The target is the imidazole glycerol phosphate synthase subunit HisF from Campylobacter jejuni.

Target sequence: MLTKRIIACLDVKDGRVVKGTQFKNHKDMGDIIELARYYSQNGIDELVFYDIAASARKERISREWVSEVAKNINIPFCVAGGIKSEEDAAELLANGADKISINSPALNDPSLITRLAKSFGVQCVVVGIDSFKDENGNLKVFQYTGDEKTSKHSGKSTLEWVKEVQDLGAGEIVLNMMNQDGVKNGYDLEQLKAVYKICKVPLIASGGAGKMEHFLEAFKLGIDGALAASVFHQKLIDIKELKIYLKNQGLSIRI

Starting minibinder sequence: MKLKDLPEKEKDYLKMVLRQAKRIKPELYKKLTPENFKKLVEFFYEQGVPKEIAKEYIEEYFKK

A model of the two together, with the target as the first chain:
Amino acid sequence: MLTKRIIACLDVKDGRVVKGTQFKNHKDMGDIIELARYYSQNGIDELVFYDIAASARKERISREWVSEVAKNINIPFCVAGGIKSEEDAAELLANGADKISINSPALNDPSLITRLAKSFGVQCVVVGIDSFKDENGNLKVFQYTGDEKTSKHSGKSTLEWVKEVQDLGAGEIVLNMMNQDGVKNGYDLEQLKAVYKICKVPLIASGGAGKMEHFLEAFKLGIDGALAASVFHQKLIDIKELKIYLKNQGLSIRI
Amino acid sequence: MKLKDLPEKEKDYLKMVLRQAKRIKPELYKKLTPENFKKLVEFFYEQGVPKEIAKEYIEEYFKK
Repeated sequence: MLTKRIIACLDVKDGRVVKGTQFKNHKDMGDIIELARYYSQNGIDELVFYDIAASARKERISREWVSEVAKNINIPFCVAGGIKSEEDAAELLANGADKISINSPALNDPSLITRLAKSFGVQCVVVGIDSFKDENGNLKVFQYTGDEKTSKHSGKSTLEWVKEVQDLGAGEIVLNMMNQDGVKNGYDLEQLKAVYKICKVPLIASGGAGKMEHFLEAFKLGIDGALAASVFHQKLIDIKELKIYLKNQGLSIRI
Repeated sequence: MKLKDLPEKEKDYLKMVLRQAKRIKPELYKKLTPENFKKLVEFFYEQGVPKEIAKEYIEEYFKK
């Protein structure tokens, strides 16, 4: 059994980290590298970088920061945002990303999942799923969720899309539980359990962590990783303490 | 636990770690000395792979 993964997510815009940290109006790549090294050295098992600007641009934008991150950390890292083709993914992987993650592009063209898996191997392909539970308890996939004005229902149920992305070649799934995101009341354990039962690839929980017990609850379901952003960026949870706590509860955790 | 007992979903993670190791520690791939073998096993362990599984996986990779 591999160890469970504690994952930190960083939002990146124009080579800068945004939200969830002591953000300054600063334009160089130093903040990305400093924070990446901090997490790599302080117990984070994997990093996800979501590039906000890449999804908004008509032209390709330079992602020089990817190669600099790759030179400065020795944990796996994933790049998300603006990946619409094999060429986009090839550039990121060649610059040293270990995985790439797609969300809205896969909903628009599900065959992209298969093309990426065939070109680079399933182990490189992560599919992010933004899941919303409506008032009747139905799980619905949303897209373009980075802005309330663009956020919309995709027409797919969460469980159907989870099955479909695996059949298409996804090597890992990140389930973002939109109702819990930023609330810090814990992950939606009922939803996680339902998704986990049909997952044959690693499942990463995202959205809702507020304290160490929330990670324990999710991992007890058998999932493979847990992702958080603000609780780590704001130091509301000490990563070393979290890992010791989880290990003392009997989980396979790397210290 | 043995490599064959590892769930299929976890075996793909080993492929990712191996690719990462080639990028970060390319010198270990040119010649697998006993010292380089130990370093490669430690790298896998740092990525969350139990040492016994890492040893078996690396040995199988270099036998091919």

All structures and binding effects here are computed predictions, and experiments might show something different.

The first mutant swaps M to K at position 16 and Y to R at position 45. In the binder's first helix, M16 rests against target P76, K99 and Q123, while Y45, in its third helix, only grazes target R254. Predicted recognition of the target is far poorer, so the starting sequence remains the working design. No reliable bound arrangement emerges. A positive charge beside target K99 may be unwelcome, though either swap could be responsible.

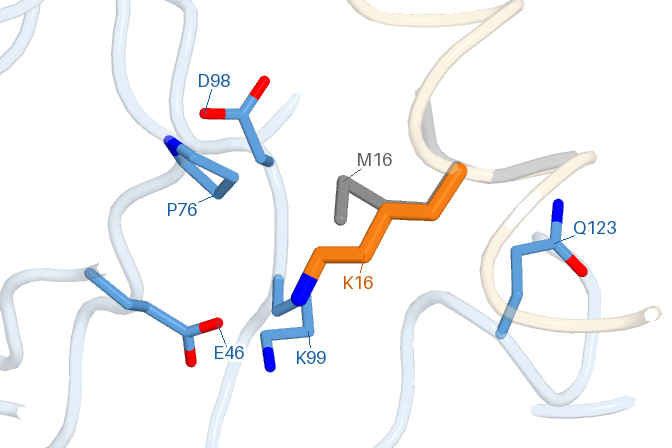
M to K at position 16, overlaid on the earlier pose, with the old side chain gray, the new one orange, and target residues including P76, K99 and Q123 blue. These views use one predicted model apiece and draw its polar contacts as dashes; some don't hold up in repeat predictions, and the text doesn't count them.

Next come V to I at position 41 and E to Y at position 46, both in the third helix. Binder V41 has no lasting target contact, and binder E46 hydrogen bonds through its backbone to target R254. The modelled interaction is weakened, and both swaps are dropped. The binder's placement becomes uncertain, and since tyrosine could offer the same backbone bond, the contacts do not explain the loss.

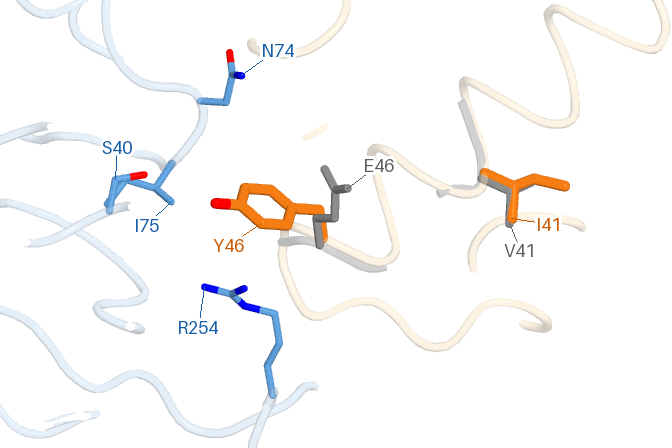
E to Y at position 46 and V to I at position 41, with target S40, N74, I75 and R254.

Another mutant pairs Q to K at position 47 with E to K at position 59. Binder Q47 hydrogen bonds to the backbone of target N74, whereas E59, in the fourth helix, makes no regular contact. The pair appears strongly detrimental to predicted binding and is set aside. With no dependable complex to inspect, disruption of the glutamine's bond and the added positive charge both remain possible causes.

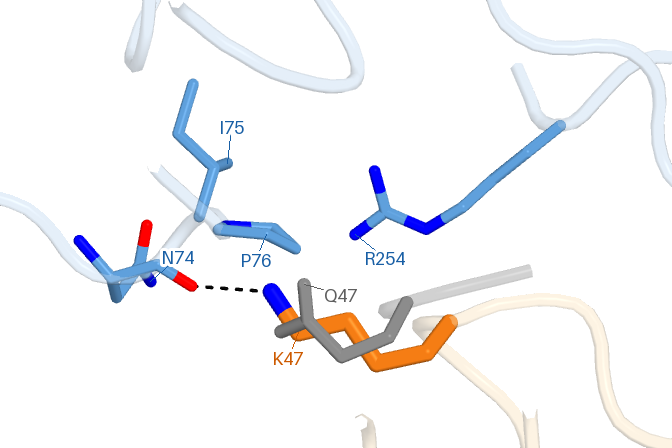
Q to K at position 47, with target N74, I75, P76 and R254.

Y to N at position 13 is tried with Q to S at position 47. The ring of binder Y13 lies against target L2 and R5, and Q47 reaches the target backbone at N74. Recognition is predicted to be much poorer, leaving the working design unchanged. The new contacts cannot be trusted, but both replacements are shorter and may fall short of their old partners.

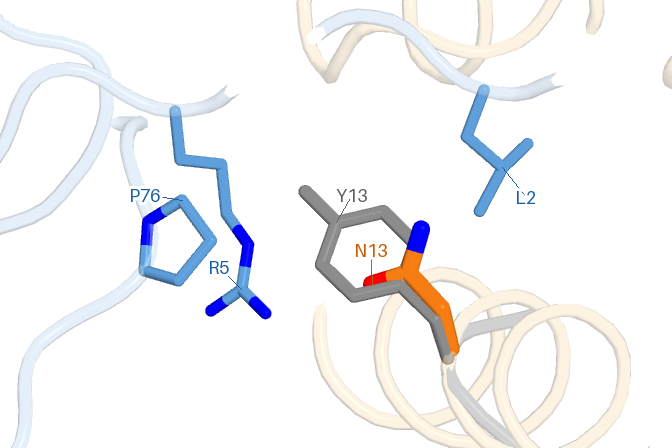
Y to N at position 13, overlaid on the earlier pose, with target L2, R5 and P76.

The next swaps are L to F at position 6 and M to Y at position 16. Binder L6 sits in a loop against target M1 and L2, and M16 meets target P76, K99 and Q123. The computed interaction is greatly weakened, and neither swap is kept. The binder finds no convincing placement, perhaps because rigid rings fit poorly where more adaptable aliphatic chains sat.

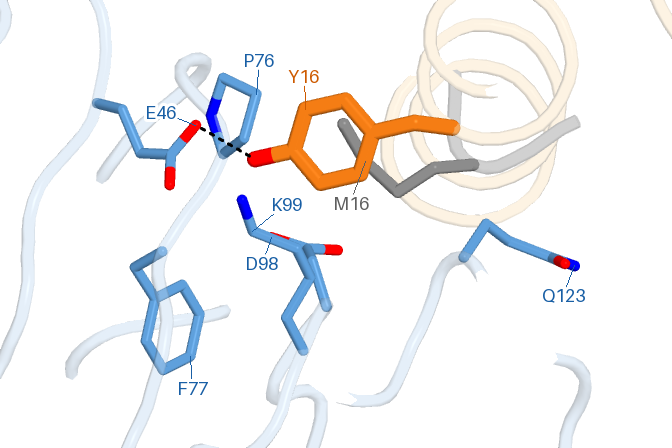
M to Y at position 16, with target residues including P76, D98, K99 and Q123.

A single swap, Y to M at position 13, replaces the ring that contacts target L2 and R5. It appears highly detrimental to predicted binding, so Y13 stays. The bound geometry is unresolved, but here the loss belongs to one position. Hydrophobic character alone seems insufficient, and the site may need tyrosine's flat ring, its hydroxyl or both, which the earlier asparagine also lacks.

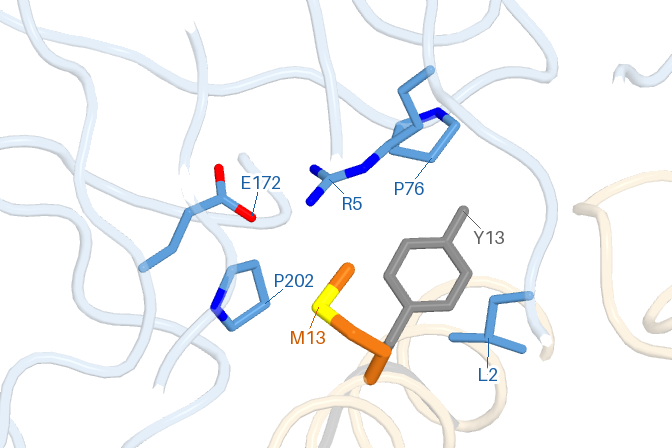
Y to M at position 13, with target residues including L2, R5 and P76.

I to F at position 24 comes with P to D at position 50. Binder I24 leans on target N74, and the loop residue P50 brushes target M1 and L2. Modelled recognition is far poorer, and the pair is discarded. No credible complex is predicted. The ring might crowd target N74, or aspartate might unsettle a loop that proline held rigid.

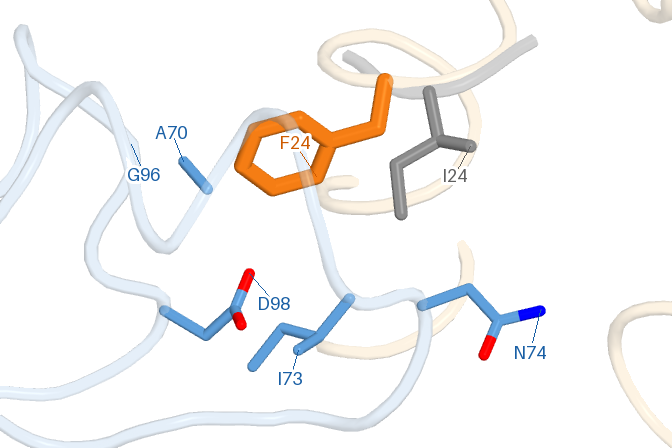
I to F at position 24, overlaid on the earlier pose, with target residues including A70, I73 and N74.

The following mutant carries M to F at position 16 and G to P at position 48. Binder M16 lies against target P76, K99 and Q123, while G48 shares a backbone hydrogen bond with target T3. The interaction is expected to be much weaker, so the working design stands. The placement is too uncertain to read. Proline lacks a backbone NH and restricts loop shape, which could spoil the pairing with T3, and a ring at position 16 is again suspect.

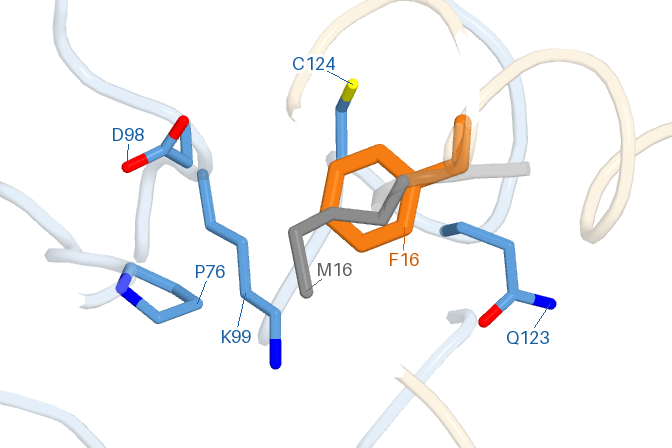
M to F at position 16, with target residues including P76, K99 and Q123.

K to I at position 9 is combined with Q to L at position 47. Binder K9 lies along target V201 and P202 and forms a salt bridge with D224, and binder Q47 bonds to the backbone of target N74. Together the swaps appear very damaging to predicted binding and are rejected. No clear binding mode remains, plausibly because hydrocarbon side chains can make neither polar link.

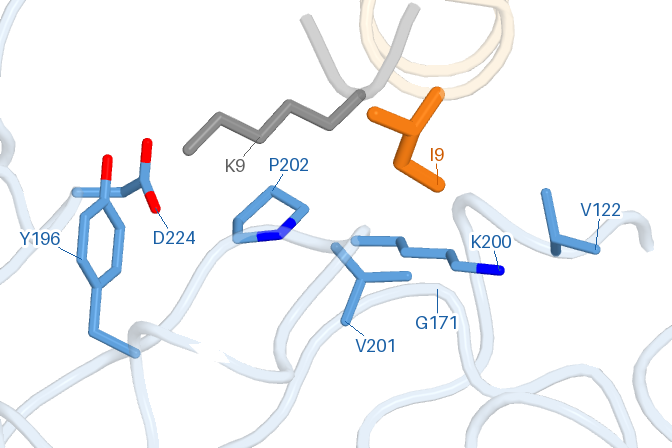
K to I at position 9, with target residues including V201, P202 and D224.

E to D at position 46 shortens the binder residue whose backbone bonds to target R254. Predicted recognition is intact but about the same, so the working design keeps glutamate. Aspartate makes the same bond and carries the same charge. Side-chain length seems to matter little within this small range, although the earlier tyrosine mutant cautions against assuming that anything fits.

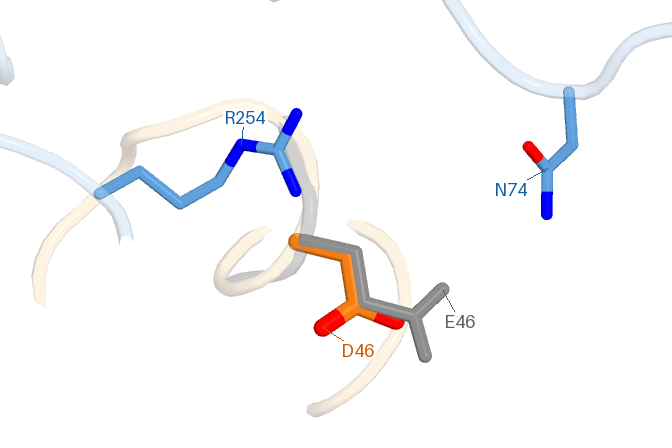
E to D at position 46, with target N74 and R254.

Q to V at position 20 alters a first-helix residue that hydrogen bonds to the backbone of target N74 and I75 and touches P76 and D98. The modelled interaction is strengthened, and V20 enters the working design. Valine gives up those bonds but still sits against target P76 and D98. Meanwhile, binder R23 gains hydrogen bonds to the backbone of target I73 and I75, and binder R19 settles against target D98. The smaller side chain may make room for the arginines, so a swap is worth judging by its neighbours too.

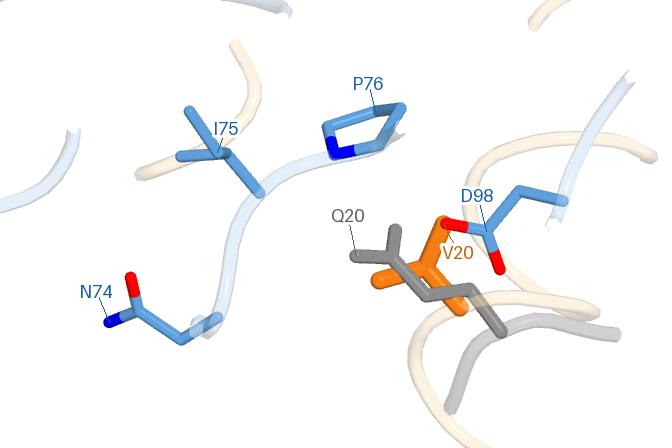
Q to V at position 20, with target N74, I75, P76 and D98.

The next mutant has D to N at position 12 and I to V at position 24. Binder D12 now only skims target V122 and Q123, and I24 contacts target N74. The pair appears beneficial to predicted binding, and both swaps are carried forward. Each new residue keeps its predecessor's contacts, while binder E10 loses touch with target M1 and binder Q47 loses a backbone bond to target R254. These contacts do not explain the gain, and neither swap can be credited alone.

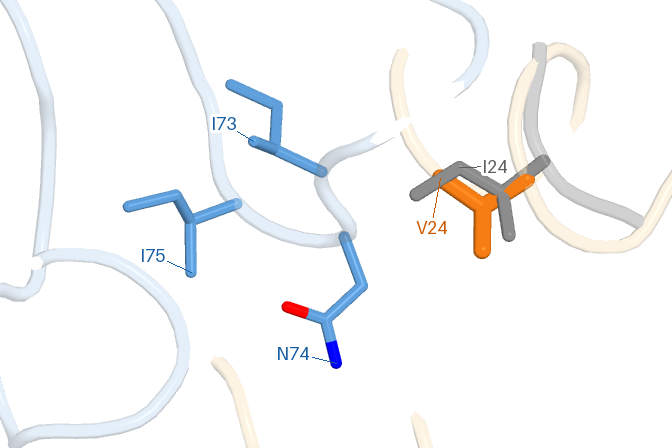
I to V at position 24, with target I73, N74 and I75.

M to Q at position 16 is paired with R to W at position 19. In the working design, M16 touches target K99 and Q123, and R19 hydrogen bonds to the backbone of target L93, A97 and D98. Computed recognition is poorer, so neither is adopted. Binder Q16 adds a bond to the backbone of target D98, and binder Q47 regains its bond to target R254. W19 lies against target L93, D98 and C124 but makes none of arginine's hydrogen bonds. That loss may outweigh the gains, though removing methionine could also contribute.

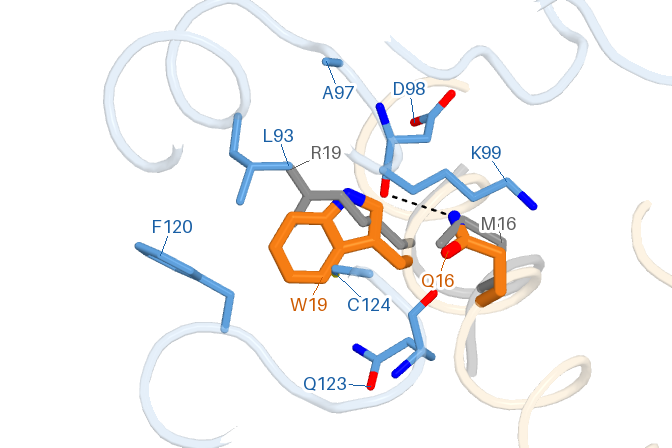
R to W at position 19 and M to Q at position 16, with target residues including L93, D98, K99 and C124.

E to D at position 10 comes with V to L at position 17. Binder E10 rests on target L2, while V17 has no consistent target contact. The interaction is predicted to be strengthened, and both swaps join the working design. D10 still meets target L2, despite lying near the like charge of target D224, and L17 just reaches target P76. Binder Y13 now contacts target E46 and hydrogen bonds to it. A better-seated tyrosine may be the benefit, but which swap brings it about is unclear.

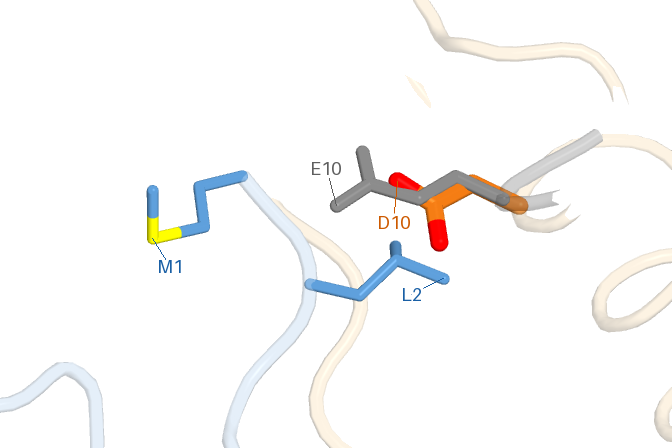
E to D at position 10, with target M1 and L2.

K to R at position 11 is tested with K to V at position 15. Binder K11 makes no stable target contact, and K15 lies against target Q123. The pair appears inconsequential for predicted binding and is not retained. R11 still lacks a steady partner and V15 still touches target Q123, suggesting that this contact does not need a charge.

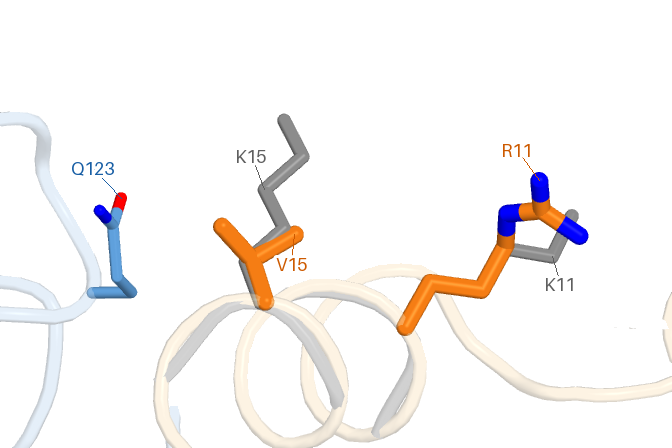
K to V at position 15 and K to R at position 11, with target Q123.

The best design overall carries E to D at position 10, D to N at position 12, V to L at position 17, Q to V at position 20 and I to V at position 24. It is predicted to bind far better than the starting design, with a confidently modelled interface.

Final sequence: MKLKDLPEKDKNYLKMLLRVAKRVKPELYKKLTPENFKKLVEFFYEQGVPKEIAKEYIEEYFKK

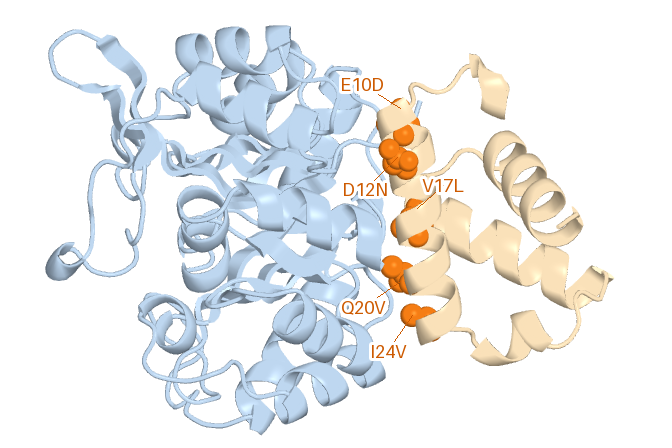
The whole final complex, with the target pale blue, the binder pale orange and side chains that differ from the start as orange spheres.

The predictions favor a binder whose first helix carries most of the interface. They favor lysine at position 9 to pair with target D224, tyrosine at 13 against target L2, R5 and E46, and flexible methionine at 16 among target P76, K99 and Q123. Arginines at 19 and 23 supply hydrogen bonds to the target backbone, with R23 also forming a salt bridge to target D98. Compact valine suits position 20 and fits at 24. Further along the binder, the backbone at 46 holds target R254, glutamine at 47 bonds to target N74, glycine at 48 pairs with target T3, and V49 and P50 cover target L2 and M1.

The clearest thing to avoid is losing tyrosine 13. The predictions also discourage charged, polar or aromatic replacements at 16, large rings at 19, 24 or 46, proline at 48, and giving up the polar side chains at 9 or 47, although each of these warnings rests on paired swaps and is therefore less certain.